# Reading a minibinder's interface with Enhancer of rudimentary homolog

A tyrosine on one strand of the target, Enhancer of rudimentary homolog, offers a binder a broad aromatic ring to lean against. Around it lies a sheet surface of aliphatic and aromatic side chains, bordered by charged ones.

Target sequence: MSHTILLVQPTKRPEGRTYTDYESVNGCMEGVCKLYEEHWKRMNPNSPSITYNISQLCDFIDDVADLSCFVYQADTQTYQPYNKDWIKEKIDMLLC

Starting minibinder, 86 residues: NKEKKIKKKVKKEAEKLIKKVEKAKSNEEKIKLIKEYIEKEKKIEGDIGKPLATLLQQALEFGKQWGYRLIDKLFIIMVKHFMKNL

This is the structural model for those sequences.
């Protein structure tokens, strides 16, 4: 399991920046999915349930101003940075 | 035995650094504290000091991309994980 730090800037405003950490890459990807779920619930407050639509999730990720993560590499004891495209790929693998 | 003592010292010094960074009034002071600690950790013998110095340098490099906004949060996250697995 690789410690993973998620960097999120939801809009162009730098005040919205934050770091959140997870115990694994999959935990981090689930965290990104939860960001989308929270967004969707705000847009659809009367809907009783959410179904994942990978296309809508990818559109959400593309619209986030900055999204990347840093994955700990035990062999080098350093973090490797990954971008939105990598994150989308990992989420697709997790959901499919 | 010797490695165990070094790990305890590194852990104690990292905890002190976190407290100093949390108390610092500006990002410039936080960065100075981190940089000073990097140089100190490079002098620690063995496999523990060099990885910690590298990790702290990464925190500075990643933080620079955002103009050091939340450098304390990023630093603390990375260092706490290092200490947990030390």
């Amino acid at each position: 399991m690789s410690h993973t730090i998620l960097l999120v800037q939801p809009t162009k405003r730098p005040e919205g920046r934050t770091y959140t950490d997870y115990e694994s890459v999959n935990g981090c990807m689930e965290g990104v999915c939860k960001l989308y779920e929270e967004h969707w619930k705000r847009m659809n407050p009367n809907s009783p349930s959410i179904t994942y639509n990978i296309s809508q999730l990818c559109d959400f990720i593309d619209d986030v101003a900055d999204l990347s993560c840093f994955v700990y590499q035990a062999d080098t004891q350093t973090y490797q940075p990954y971008n939105k495209d990598w994150i989308k790929e990992k989420i697709d693998m997790l959901l499919c | 035995n010797k490695e165990k003592k070094i790990k305890k010292k590194v852990k104690k010094e990292a905890e002190k650094l976190i407290k100093k960074v949390e108390k610092a009034k500006s990002n410039e002071e936080k960065i100075k504290l981190i940089k000073e600690y990097i140089e100190k950790e490079k002098k620690i013998e063995g496999d523990i000091g060099k990885p910690l110095a590298t990790l702290l340098q990464q925190a500075l490099e990643f933080g620079k991309q955002w103009g050091y906004r939340l450098i304390d949060k990023l630093f603390i996250i990375m260092v706490k994980h290092f200490m947990k697995n030390l």

All structures here are computed, and every verdict on binding is a prediction from a modeled interface, not a measurement.

That tyrosine is target Y19. The binder faces the sheet with helix 3, helix 4 and the loop between them. Below, residues belong to the binder unless marked as the target's. Each mutant is made from, and compared with, the running best, initially the starting design.

## 1. Q58H/W66Q

What happens when helix 3 trades a glutamine for histidine and a tryptophan for glutamine?

Result: Q58H/W66Q is predicted to impair binding severely. W66 lies against target L7, V8, R17 and Y19 and hydrogen-bonds to target D66, whereas Q66 offers only a hydrogen bond to target R17. H58 loses the glutamine's bond to the backbone of target Y79. Either loss could be responsible.

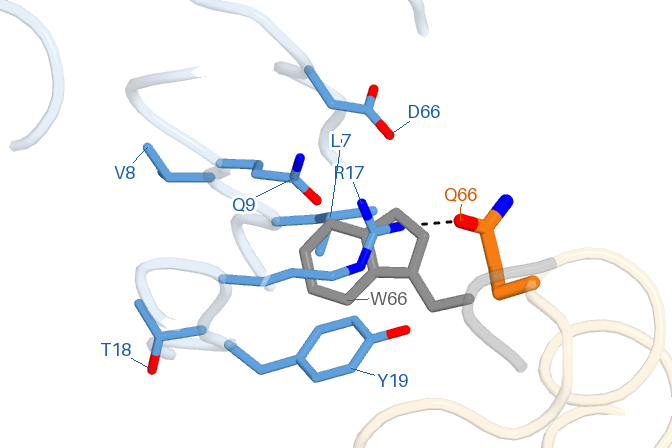
W66Q, with the old side chain gray, the new one orange, and target residues including L7, R17, Y19 and D66 blue. In every panel, a dashed line is a polar contact in that particular model; the description keeps to bonds found in a majority of the models.

## 2. Q58M/L70D

How about methionine in helix 3 and aspartate in the loop?

Result: Q58M/L70D is computed to be strongly unfavorable. M58 still touches target T78 and Y79, but lacks an amide for the backbone bond. D70 keeps the leucine's contact with target Y19 and loses target R17, despite its complementary charge.

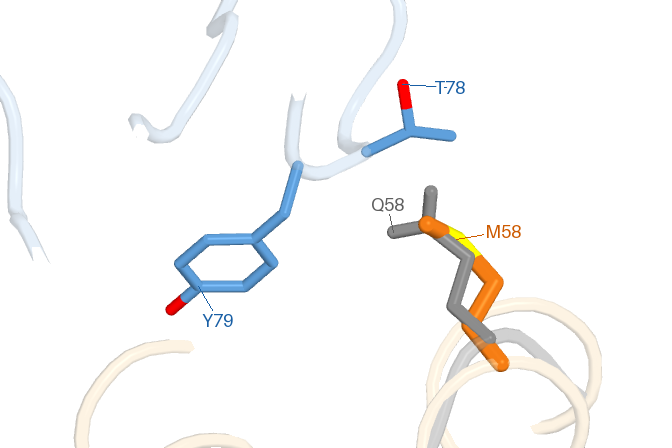
Q58M beside target T78 and Y79.

## 3. F62A

What if a phenylalanine in helix 3 shrinks to alanine?

Result: F62A is predicted to impair binding greatly. The ring spans target F70 and Y79, while the methyl reaches only the former, probably leaving this aromatic patch underfilled.

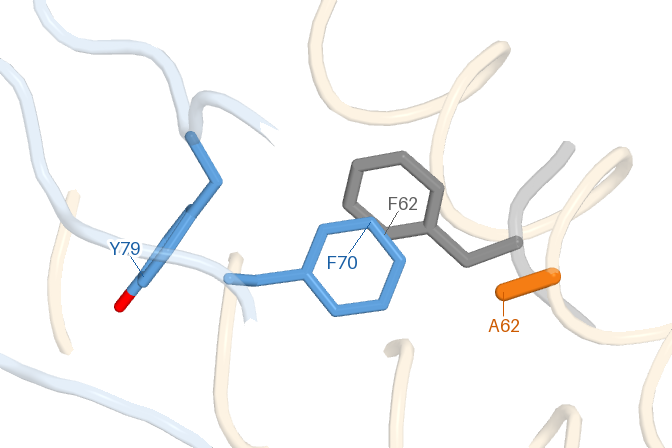
F62A with target F70 and Y79.

## 4. F62V

How does valine fare in the same place?

Result: F62V is computed to be unfavorable. Valine also meets target F70 and misses target Y79. Its extra carbons may explain why it costs less than alanine.

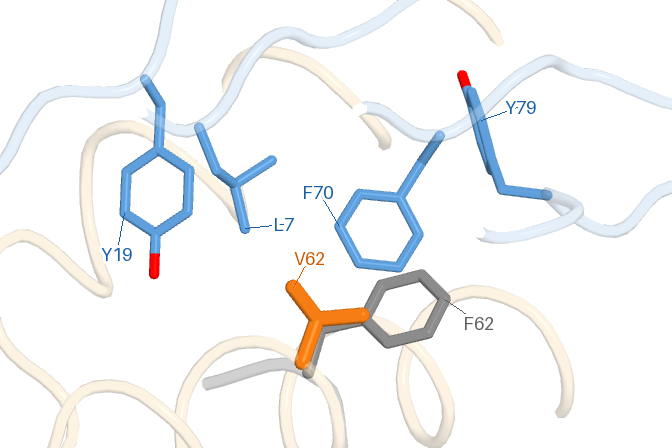
F62V among target L7, Y19, F70 and Y79.

## 5. Q58L/H81Q

Suppose helix 3 gains a leucine and helix 4 a glutamine?

Result: Q58L/H81Q is predicted to impair binding sharply. The edits remove the amide that bonds to target Y79 and the ring resting on target H3 and Y72. The mutant cannot be placed reliably on the target, so its new contacts are unknown.

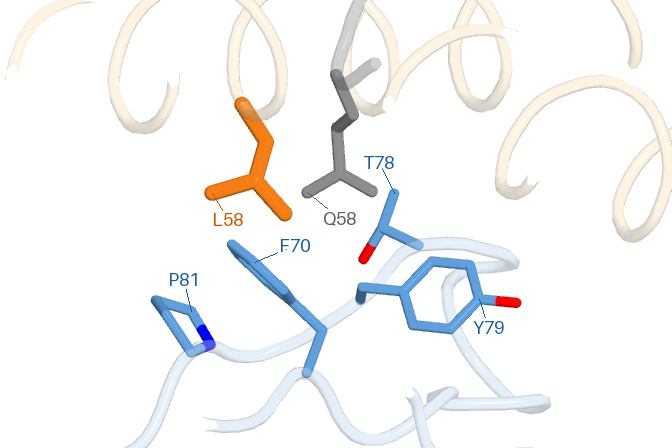
Q58L near target F70, T78, Y79 and P81.

## 6. F62L

Can leucine stand in for phenylalanine?

Result: F62L is computed to be unfavorable. Like alanine and valine, leucine retains target F70 but not target Y79. Hydrophobicity alone seems insufficient without the ring's reach and flat face.

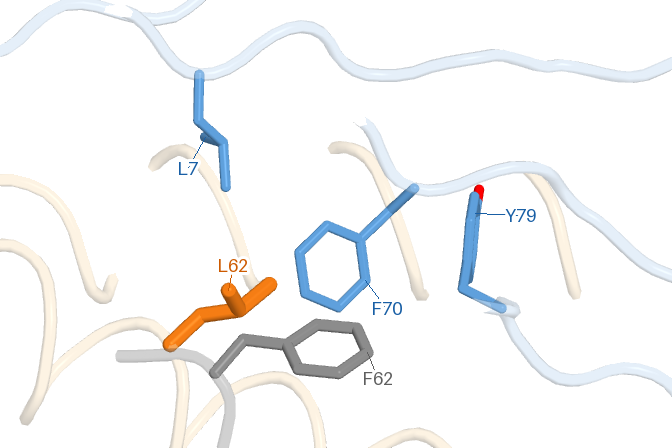
F62L alongside target L7, F70 and Y79.

## 7. L74W

What does a larger hydrophobic side chain do in helix 4?

Result: L74W is predicted to impair binding severely. L74 nestles against target I5 and Y19. No dependable arrangement emerges with tryptophan, which may be too bulky for that space.

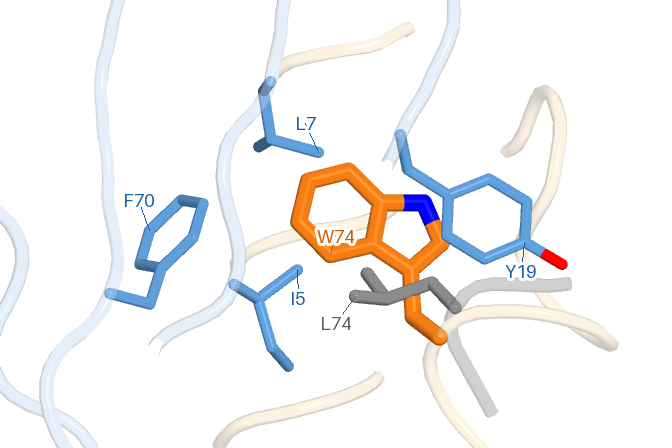
L74W with target I5, L7, Y19 and F70.

## 8. K73A

And if the neighboring lysine is trimmed to alanine?

Result: K73A is predicted to impair binding. The lysine's hydrogen bond to target T18 disappears, and alanine only grazes target Y19. A long polar side chain appears useful for reaching this strand.

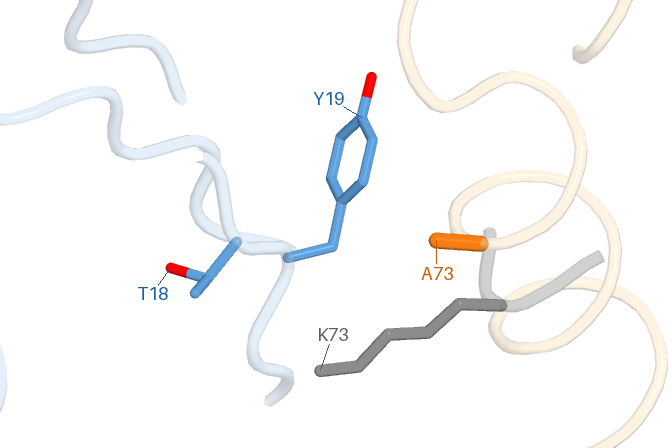
K73A next to target T18 and Y19.

## 9. L70N/M78E

What follows when hydrophobic residues in the loop and helix 4 turn polar?

Result: L70N/M78E is computed to be unfavorable. N70 stays on target Y19 and swaps packing against target R17 for a bond to its backbone. E78 keeps target Y79 but loses methionine's contact with target I5. The new bond apparently does not repay the lost packing.

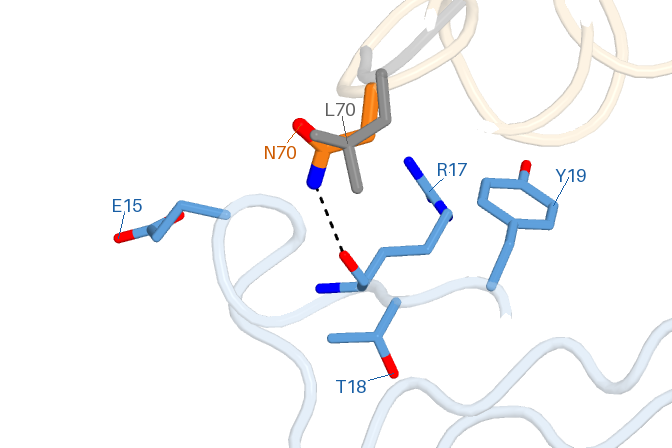
L70N near target E15, R17, T18 and Y19.

## 10. F62E/R69E

How does the target receive glutamates in helix 3 and the loop?

Result: F62E/R69E is predicted to impair binding greatly. E69 touches target P14 and removes the positive charge that R69 holds near target R17. E62, however, loses target Y79 and sets a carboxylate against target F70, which plausibly outweighs any relief.

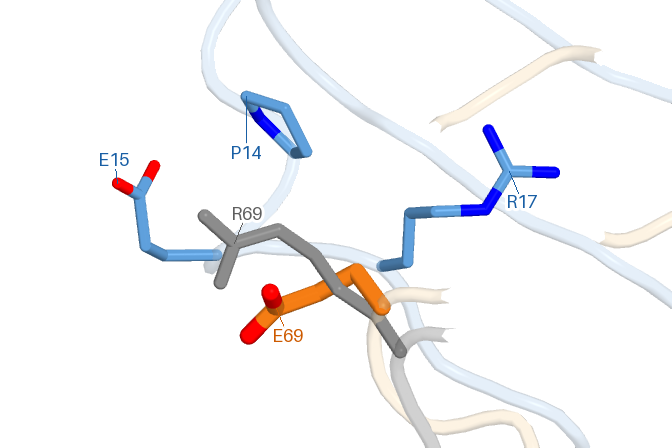
R69E with target P14, E15 and R17.

## 11. I77N

Does it matter if an isoleucine in helix 4 becomes asparagine?

Result: I77N is computed to be highly unfavorable. I77 covers target I5, Y19 and D21, and the mutant has no trustworthy bound model. An amide probably suits this largely nonpolar spot poorly.

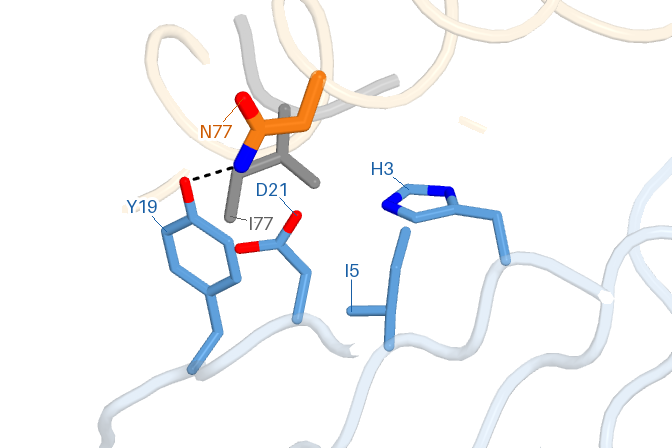
I77N among target H3, I5, Y19 and D21.

## 12. F75L

What about exchanging a phenylalanine in helix 4 for leucine?

Result: F75L is predicted to improve binding, and this mutant replaces the starting design as the running best. Neither residue touches the target consistently, so contacts do not explain the gain. An effect on the binder's own packing is possible.

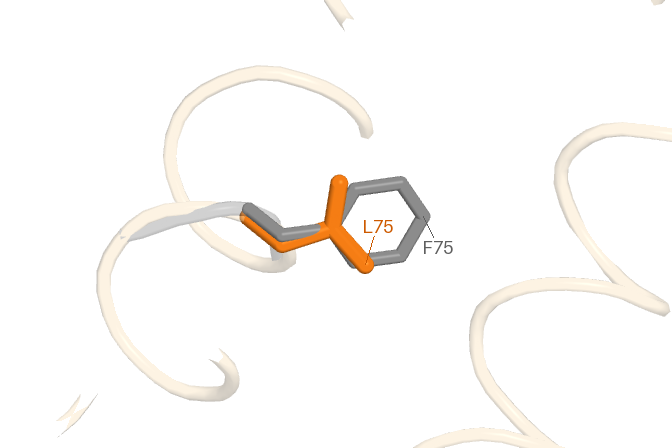
F75L, with no target residue close enough to be drawn.

## 13. L74E

Can the preceding position take a negative charge?

Result: L74E is predicted to impair binding strongly. Glutamate remains against target Y19 but loses target I5, and K73 lets go of target T18. Burying a carboxylate here is likely costly.

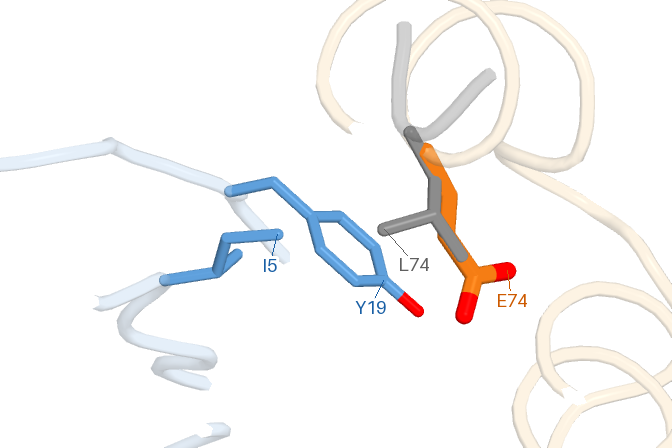
L74E beside target I5 and Y19.

## 14. F62I/I77V

What if positions in both helices shrink but stay hydrophobic?

Result: F62I/I77V is computed to be very unfavorable. I62 no longer reaches target Y79, and V77 falls short of target I5. L70 also slips off target Y19. Thinner packing is a likely cause, though the edits' shares cannot be separated.

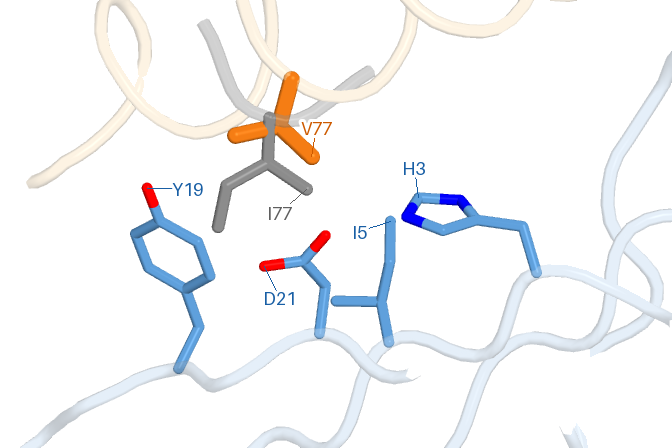
I77V with target H3, I5, Y19 and D21.

## 15. I77K

Would lysine suit position 77?

Result: I77K is predicted to impair binding severely. Lysine forms a salt bridge with target D21 and keeps target Y19, but gives up target I5. K73 also loses its bonds to target T18 and Y19. The charge pair seems a poor exchange for isoleucine's fit.

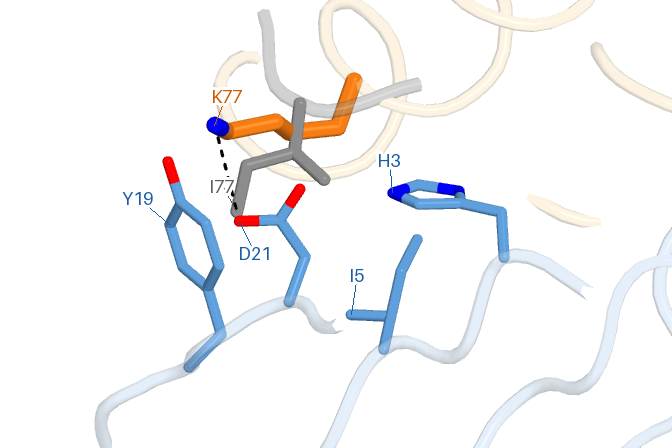
I77K near target H3, I5, Y19 and D21.

## 16. T54N/Q65I

What comes of putting asparagine and isoleucine into helix 3?

Result: T54N/Q65I is computed to be favorable, and both edits join F75L in the running best. T54 only brushes target T78, while Q65 and both new residues lack lasting target contacts.

The changes appear elsewhere. W66 shifts its packing from target R17 and Y19 to target F70 and P81, R69 meets target E15, and K73 loses its bond to target T18. The benefit may therefore be indirect, and neither edit can be credited alone.

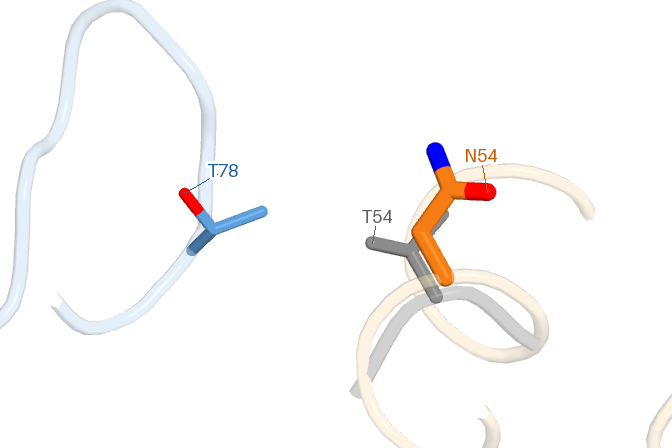
T54N beside target T78.

## 17. P51V/L74K

How do valine in helix 3 and lysine in helix 4 fare together?

Result: P51V/L74K is predicted to impair binding greatly. In the running best, P51 touches target Q77, and L74 sits among target I5, Y19 and F70. The mutant's placement is uncertain, but a charge in that nonpolar cluster is a reasonable suspect.

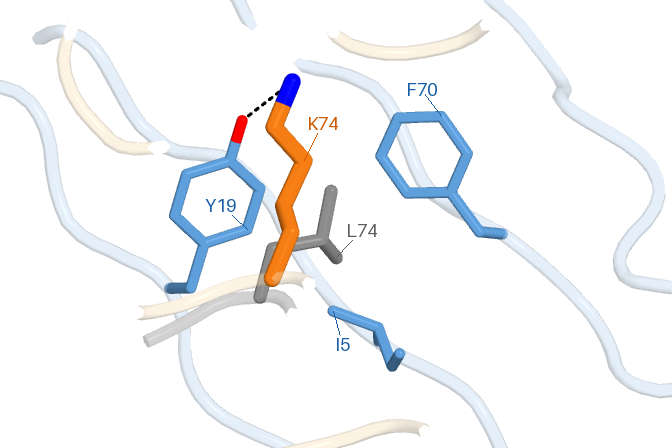
L74K with target I5, Y19 and F70.

## 18. G67L/L74R

What if arginine takes position 74 while a loop glycine becomes leucine?

Result: G67L/L74R is computed to be strongly unfavorable, and no reliable complex emerges. Arginine brings both bulk and charge to the leucine's hydrophobic seat. G67 only skims target R17, but replacing it might strain the loop.

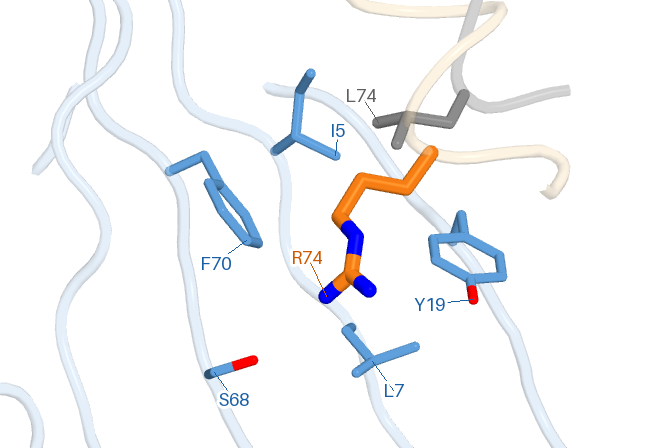
L74R among target I5, L7, Y19, S68 and F70.

## 19. K73W/M78E

What do tryptophan and glutamate do together in helix 4?

Result: K73W/M78E is predicted to impair binding sharply. In the running best, K73 lies along target Y19 and bonds to its backbone, while M78 rests on target Y79. Both interactions may suffer, but the mutant's model is too uncertain to show how.

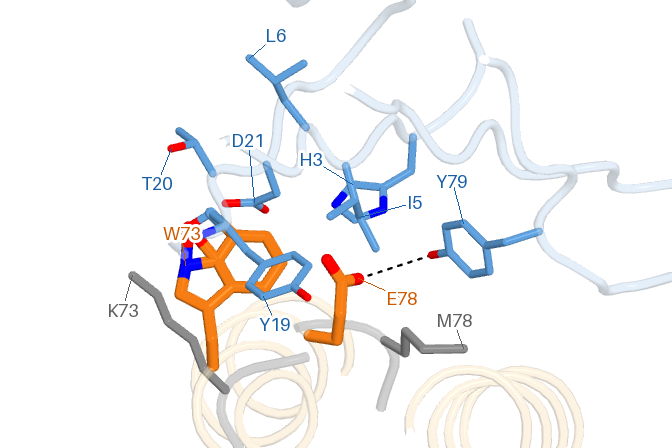
K73W and M78E with target residues including I5, Y19, D21 and Y79.

## What this target wants

The overall best is mutant 16, carrying T54N/Q65I/F75L, and it is predicted to bind far better than the starting design.

Final sequence: NKEKKIKKKVKKEAEKLIKKVEKAKSNEEKIKLIKEYIEKEKKIEGDIGKPLANLLQQALEFGKIWGYRLIDKLLIIMVKHFMKNL

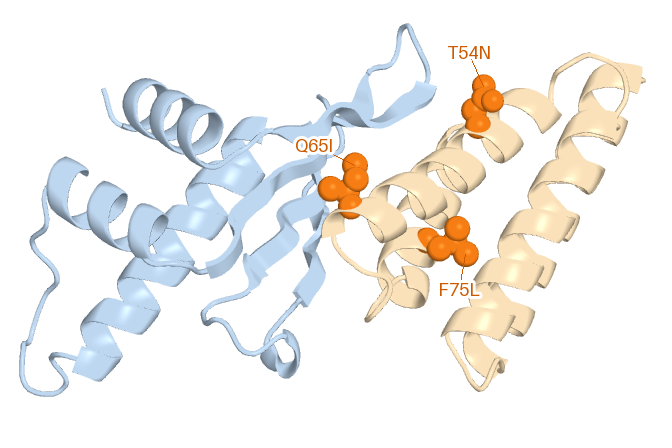
The final complex, with the target pale blue, the binder pale orange, and side chains that differ from the start as orange spheres.

The predictions favor closely fitted hydrophobic cover for the sheet. Single edits support phenylalanine at 62, spanning target F70 and Y79, and leucine at 74 and isoleucine at 77, against target I5 and Y19. They also favor hydrogen-bonding lysine over alanine at 73.

Paired edits suggest, less firmly, keeping Q58 for its bond to the backbone of target Y79, the large ring of W66, nonpolar L70 and M78, and H81 against target H3 and Y72.

The predictions disfavor smaller side chains at 62, charge or extra bulk at 74, and polar residues at 77, even one that forms a salt bridge. They favor preserving these contact residues and varying nearby helical positions that have little direct contact with the target.